Minibinder design against a heavy-metal-associated domain protein

The binder covers a surface made mostly of beta strands, with adjoining loops and one flanking helix, on a heavy-metal-associated domain-containing protein from Pseudomonadota. Small and hydrophobic residues line much of this surface, with charged side chains around them. Every structure and outcome here reflects how a prediction model sees the interface, and none comes from an experiment.

The target sequence, which may be one domain of the protein: MERHISDFLVHLDESLPPEDQCKLEDYVRQQPCVVGAGISVDNPHLMVIAYDSACGPAKDILYSIRDEGFRAEAIGF

The starting design, an 82-residue helical minibinder: SSRDFKYALWFLRAFRKLVESDSEEEKIELLKELSELVKKIYESGNVEVGNSLLRIINGYLEGNSPEELINEIVDIIEELQQ

Modelled complex:
Amino acid sequence: MERHISDFLVHLDESLPPEDQCKLEDYVRQQPCVVGAGISVDNPHLMVIAYDSACGPAKDILYSIRDEGFRAEAIGF
Amino acid sequence: SSRDFKYALWFLRAFRKLVESDSEEEKIELLKELSELVKKIYESGNVEVGNSLLRIINGYLEGNSPEELINEIVDIIEELQQ
């Protein structure tokens, strides 16, 4: 009830194979404040992340992706 | 299907833009995008989720609380990801 749901897009430099897409999506979902994460069916470079912005900033989620070794940028501004 | 949660995530994004928009022209385009995403979920065979998202669109048009509707979309996404 006290959630403030927000979202942002992440651009992945590499087109991941389906198995690794699922692993990345699962990893991102487990990060603090994340409600959902999915790589686009039509564009595997593009991931939408839904999160609770009252819980934490989008930047922390982006950095967790980079910390796993993915070249990624926040976009959609 | 495994694609449904992705359509619901894009639905959430488009719905949040709809709620935040001050432009009638943009709202019309976003309503079209939302309708297409519901269609994709129906085409995947998930009639119950499709009906729920359509009800959320109608709730917005009827003036229901955007925050409550957004929370309903999030609940659907969380269920679909399990």

Binder helix 1 lies across the strands, reaching from target V41 and E25 to target I5 and D7. Helix 4 meets target R3, I5, V35 and R29. Each variant is made from, and compared with, the working design, meaning the best design so far.

1. F5Q, in helix 1, makes the design less likely to bind, by the model. The phenylalanine rests against target R29, whereas the glutamine hydrogen-bonds to it, and binder Q81 loses its hydrogen bonds to target R29 and the A37 backbone. A polar link may be a poor substitute for a broad ring beside the target's helix. The working design keeps F5.

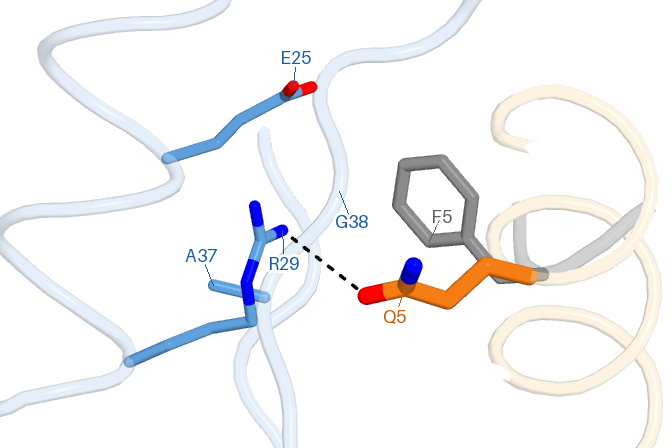
F5Q beside target E25, R29, A37 and G38, with the old side chain in gray, the new one in orange and target residues in blue. Here and below, any dashes link polar atoms that lie close in one sampled model; the text goes by what most predictions agree on, which may be fewer bonds.

2. With K6L in helix 1 and D75E in helix 4, the model finds binding far less likely. Leucine touches target G38, I39 and V41, but gives up the lysine's salt bridge to E25 and its hydrogen bond to the I39 backbone. The longer acid at binder position 75 loses the salt bridge to target R3. Lost charge pairing is a plausible cause, though the cost cannot be assigned to either replacement. Neither is kept.

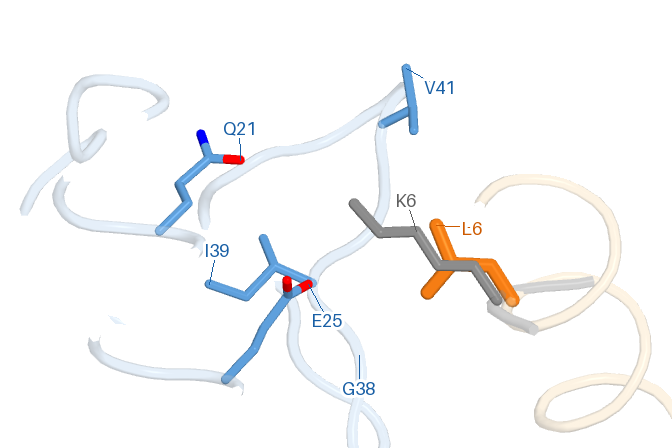
K6L with target E25, G38, I39 and V41.

3. F5Y and R13Q, both in helix 1, give a variant predicted to be much less likely to bind. Tyrosine stays against target R29 and adds a hydrogen bond to the A37 backbone, while binder Q81 loses touch with R29. Glutamine contacts target D7 and V48 but lacks the arginine's salt bridge to D7 and its contact with target L9. Either site could be responsible, and both replacements are dropped.

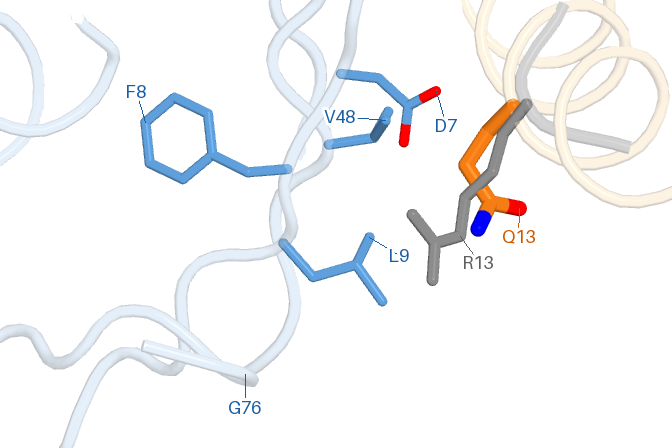
R13Q with target D7, L9 and V48.

4. R16M, further along helix 1, leaves binding far less likely in the model's view. The arginine pairs with target D7, hydrogen-bonds to the I5 backbone and lies against I5 and S6. Methionine is long too, but has no charge or side-chain hydrogen-bond donor, which may explain why the model cannot place this variant reliably. R16 stays.

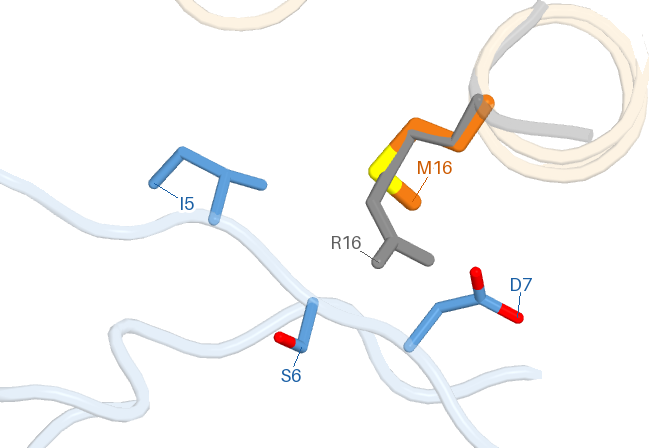
R16M with target I5, S6 and D7.

5. K6Y in helix 1 comes with Q81R at the end of helix 4, and the modelled chance of binding falls sharply. Tyrosine removes the charge that pairs with target E25. Arginine replaces a glutamine that hydrogen-bonds to target R29 and the V35 and A37 backbone, and it might repel R29. The predicted arrangement is too uncertain to confirm either idea, and the pair is discarded.

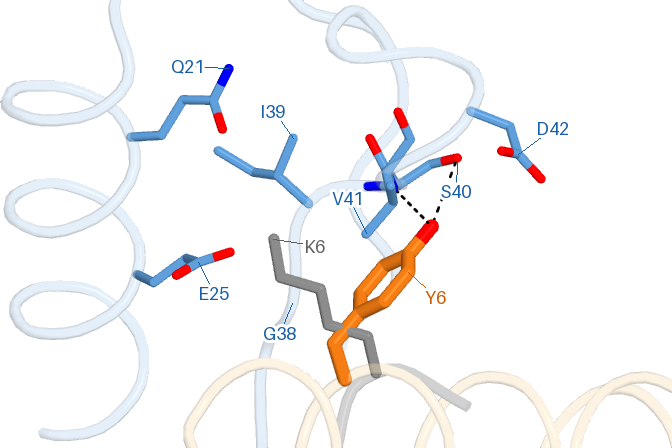
K6Y with nearby target residues, including E25, I39 and V41.

6. R13H, in helix 1, is far less likely to bind according to the model. Histidine touches target D7, L9 and V48, but a hydrogen bond to D7 takes the place of the salt bridge. Elsewhere, binder L12 and I70 come away from target I5, and binder V74 from target V35. In this setting the shorter, mostly neutral side chain appears to alter how both helices sit. The working design is unchanged.

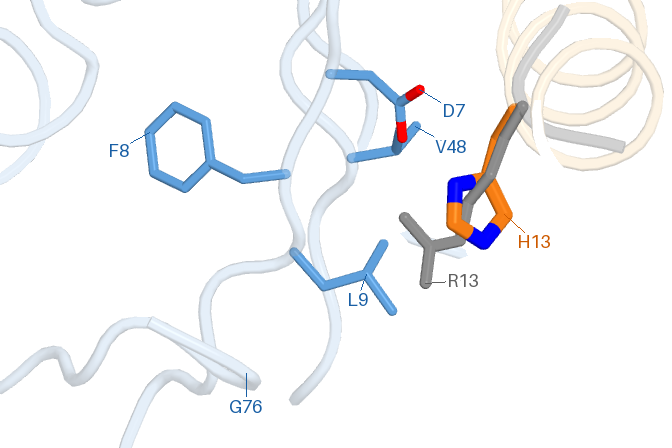
R13H with target D7, L9 and V48.

7. V74I and Q81A, both in helix 4, greatly lower the predicted likelihood of binding. The valine sits against target I5 and V35, where isoleucine would need more room, and alanine cannot make the glutamine's side-chain hydrogen bonds. No dependable complex emerges to show which matters more, and neither is carried forward.

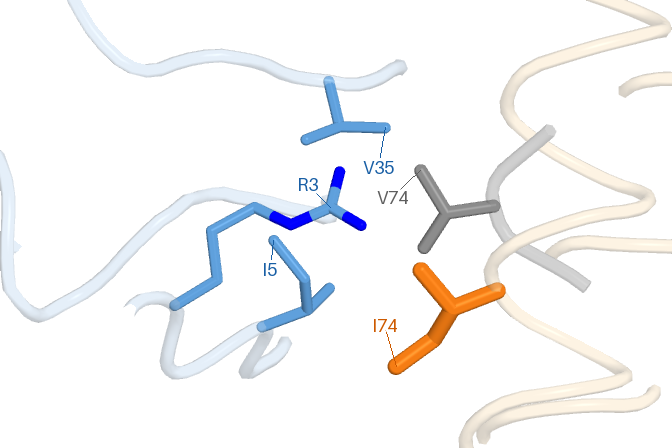
V74I with target R3, I5 and V35.

8. For R16A, the model judges binding much less likely. Alanine removes nearly all of the side chain that reaches target I5, S6 and D7, and the binder's placement becomes uncertain. Since both a long and a short nonpolar residue fare badly here, the arginine's charged, hydrogen-bonding tip is probably what counts. R16 is retained.

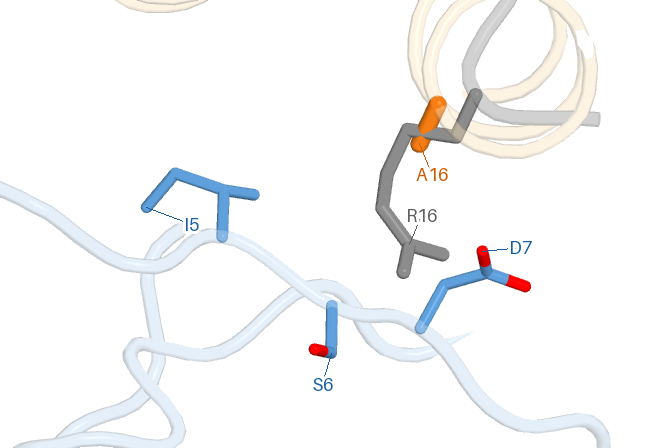
R16A with target I5, S6 and D7.

9. L9A, in helix 1, yields a design far less likely to bind, by the model. The leucine covers target G36, A37 and V48, while alanine reaches only A37. Binder K6, W10 and R13 pick up contacts, but these do not make up the difference. Glycine and alanine leave a low patch on the target, which seems to need a sizeable hydrophobic side chain to fill it. The leucine stays.

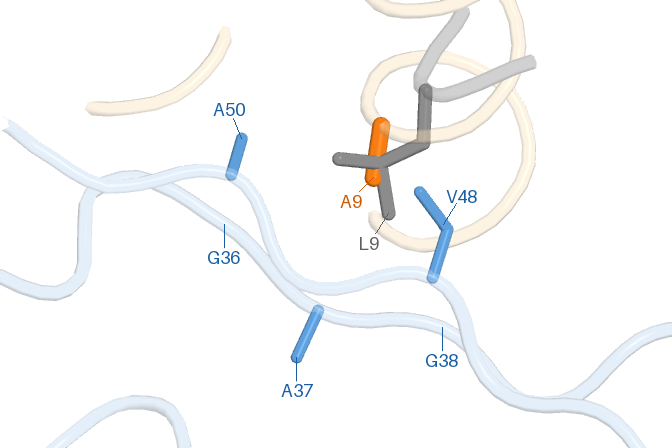
L9A with target G36, A37, G38, V48 and A50.

10. R13L makes predicted binding much less likely. Leucine could in principle suit target L9, which the arginine touches, but it offers target D7 neither a charge nor a hydrogen bond. Leaving that acid beside a nonpolar group may be costly, although the model gives no trustworthy new contacts to check. The variant is set aside.

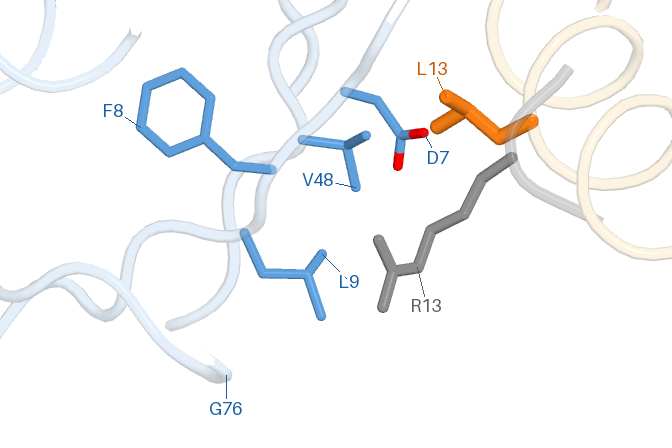
R13L with target D7, L9 and V48.

11. With V74T and Q81F in helix 4, the design is far less likely to bind, as modelled. Threonine brings a hydroxyl to the hydrophobic contact with target I5 and V35, and phenylalanine cannot reproduce the glutamine's hydrogen bonds to the target backbone. Both are plausible mismatches, but the model settles on no clear binding arrangement. The working design keeps V74 and Q81.

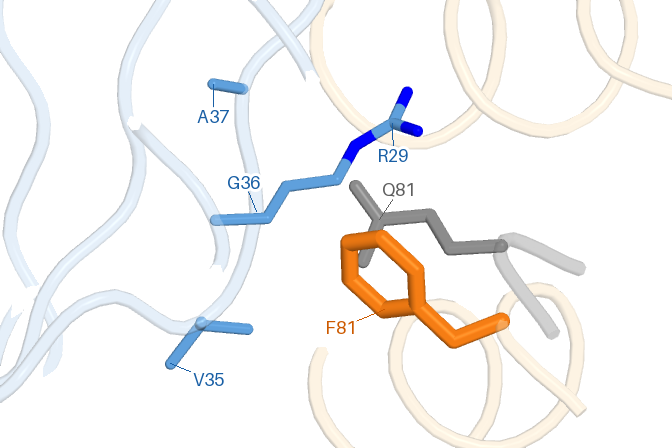
Q81F with target R29, V35, G36 and A37.

12. K6E and R16K in helix 1, together with N71K and V74I in helix 4, make binding much less likely in the prediction. Glutamate would face the like charge of target E25, and lysine at position 16 keeps the charge but not arginine's branched hydrogen-bonding group. Binder N71 only grazes target R3 and I5, and V74 also adjoins I5. With no reliable placement, these effects cannot be separated, and all are dropped.

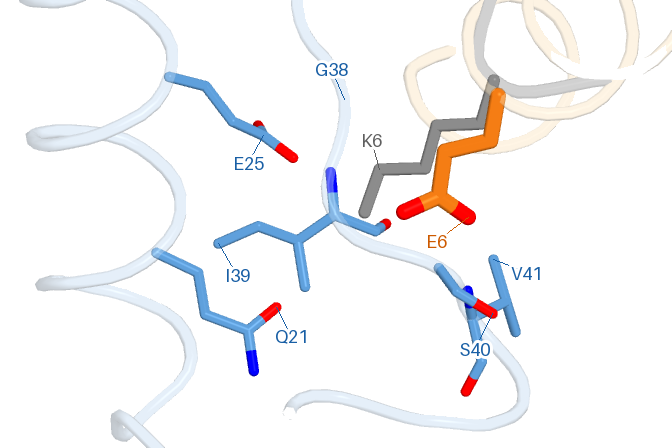
K6E, with the variant laid onto the earlier design's pose, near target E25, G38, I39 and V41.

13. K6N on its own is far less likely to bind, by the model. Asparagine is shorter than lysine and neutral, so it cannot keep the salt bridge to target E25, and the complex is no longer well defined. This agrees with the leucine, tyrosine and glutamate variants in suggesting that position 6 needs a long, positive side chain. The replacement is not kept.

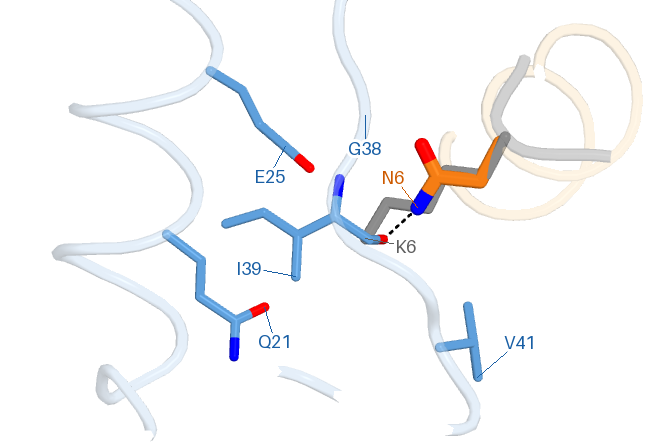
K6N with target E25, G38, I39 and V41.

14. K6R makes the design more likely to bind, by the model. Arginine preserves the salt bridge to target E25 and lies against G38, giving up the lysine's contacts with I39. Nearby, binder Y7 meets target V41, binder W10 hydrogen-bonds to the G38 backbone, and binder R13 reaches target V48. Binder L9 loses V48, and Q81 loses the same hydrogen bonds as with F5Q, so those bonds seem dispensable here. The gain may come from keeping the charge pair while helix 1 settles differently. This variant becomes the working design.

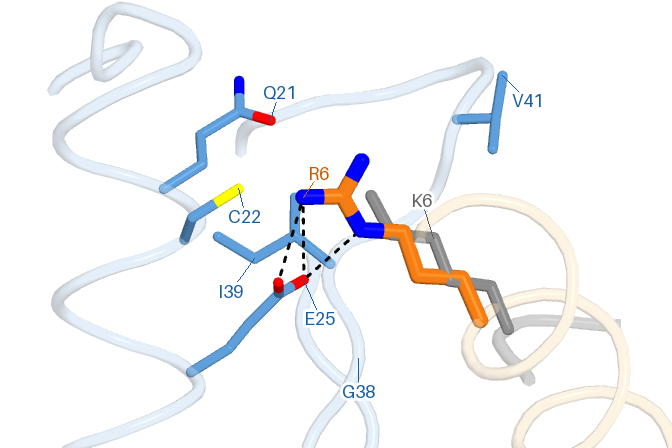
K6R with target E25, G38, I39 and V41.

15. With N71Y in helix 4, the predicted likelihood of binding rises. The asparagine hardly reaches target R3 and I5, whereas tyrosine rests on I5 and hydrogen-bonds to the backbone of target R3. A ring tipped with a hydroxyl seems well suited to spanning this gap, offering both nonpolar surface and a polar end. Y71 joins R6 in the working design.

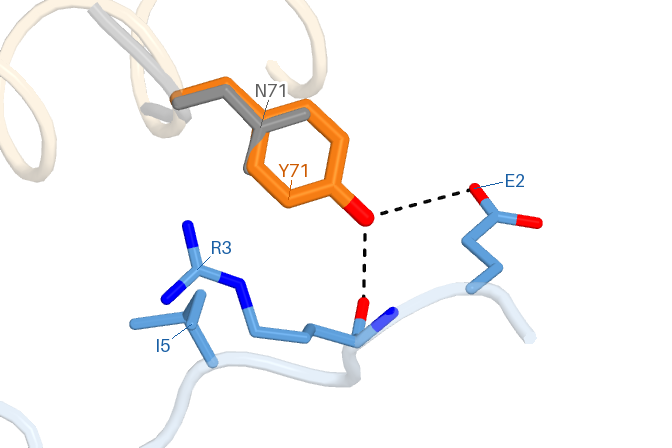
N71Y with target E2, R3 and I5.

16. W10F and R13H, a turn apart on helix 1, are together more likely to bind in the model's estimate. Phenylalanine keeps the tryptophan's contacts with target S40, L46 and V48, but loses target L9 and the hydrogen bond to G38. Histidine still touches target D7, L9 and V48, with a hydrogen bond to D7 replacing the salt bridge. Binder R6 gains target I39 and V41, binder L9 regains V48, and binder E67 no longer sits close to the like-charged target E2.

R13H alone fares very poorly in variant 6, so its effect appears to depend on its surroundings. The smaller ring at position 10 may accommodate it, but R6 and Y71 are now present too, and no variant isolates W10F. Both replacements are carried forward.

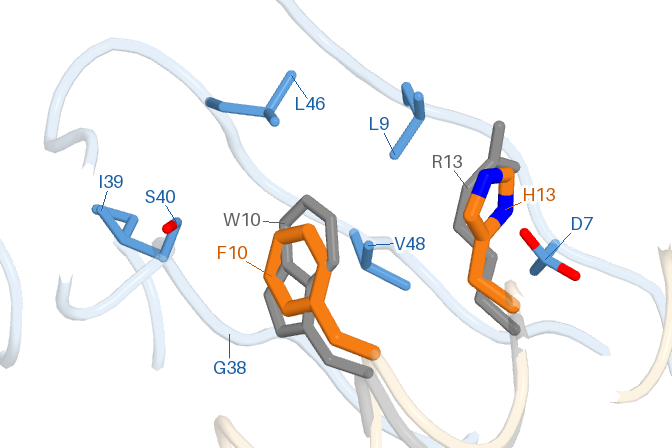
W10F and R13H with target D7, L9, G38, S40, L46 and V48.

17. R3N, Y42L, N58A and E67K, in helices 1 to 4 respectively, give a design that the model considers more likely to bind. Lysine at position 67 forms a salt bridge with target E2, where the glutamate has no lasting contact. Asparagine at position 3 touches target V41 as the arginine does, positions 42 and 58 make no stable contact before or after, and binder R6 loses target I39. The new charge pair is the most visible explanation, but it is not tested alone. The whole set is kept.

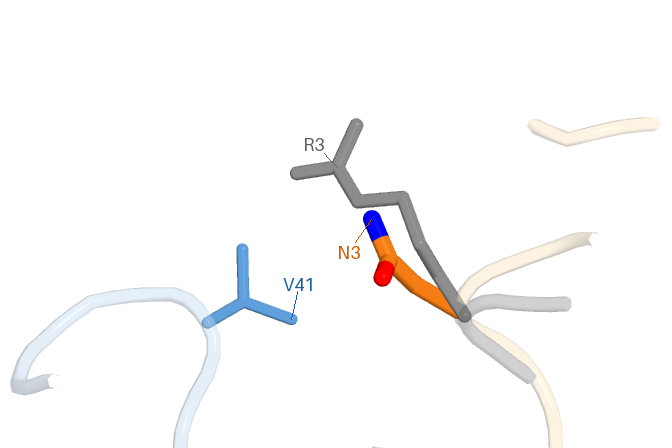
R3N with target V41.

The best design overall is variant 17, which carries R3N, K6R, W10F, R13H, Y42L, N58A, E67K and N71Y. By the model it is far more likely to bind than the starting design, and its interface is predicted with confidence.

Its sequence: SSNDFRYALFFLHAFRKLVESDSEEEKIELLKELSELVKKILESGNVEVGNSLLRIIAGYLEGNSPKELIYEIVDIIEELQQ

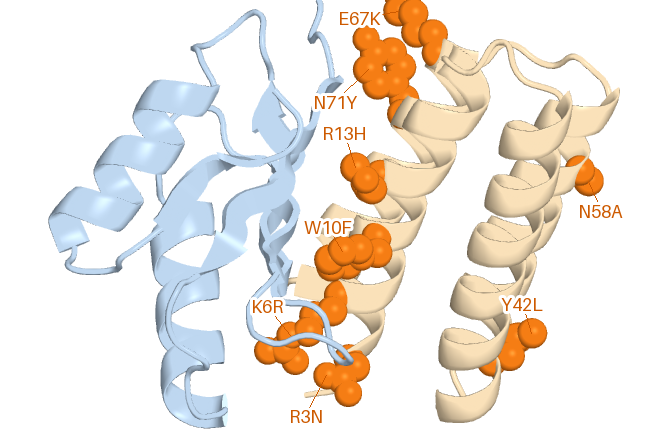
The whole final complex, with the target in pale blue, the binder in pale orange and side chains that differ from the start as orange spheres.

On helix 1, the predictions favor a hydrophobic middle between positive ends. Binder L9 covers the low patch at target G36 and A37, and binder F10 lies on target L46 and V48. At one end, arginine at position 6 pairs with target E25 and is preferred to lysine, with phenylalanine at position 5 against the same target helix. At the other, arginine at position 16 engages target D7 and the I5 backbone. Position 13 appears to need a polar partner for D7 that also covers target L9: arginine in the starting context, or histidine alongside R6, F10 and Y71.

On helix 4, the predictions favor tyrosine at position 71, which joins binder I70 and V74 around target I5. The best design also pairs binder K67 with target E2 and binder E78 with target R3, and keeps Q81 hydrogen-bonded to the target backbone, though these contributions are not isolated. Replacements at positions 74 and 81 fare poorly, but appear only in combinations. The clearest things to avoid, by the model, are removing the positive charge at position 6 or 16, shrinking the leucine at position 9, and facing target D7 with a purely nonpolar side chain.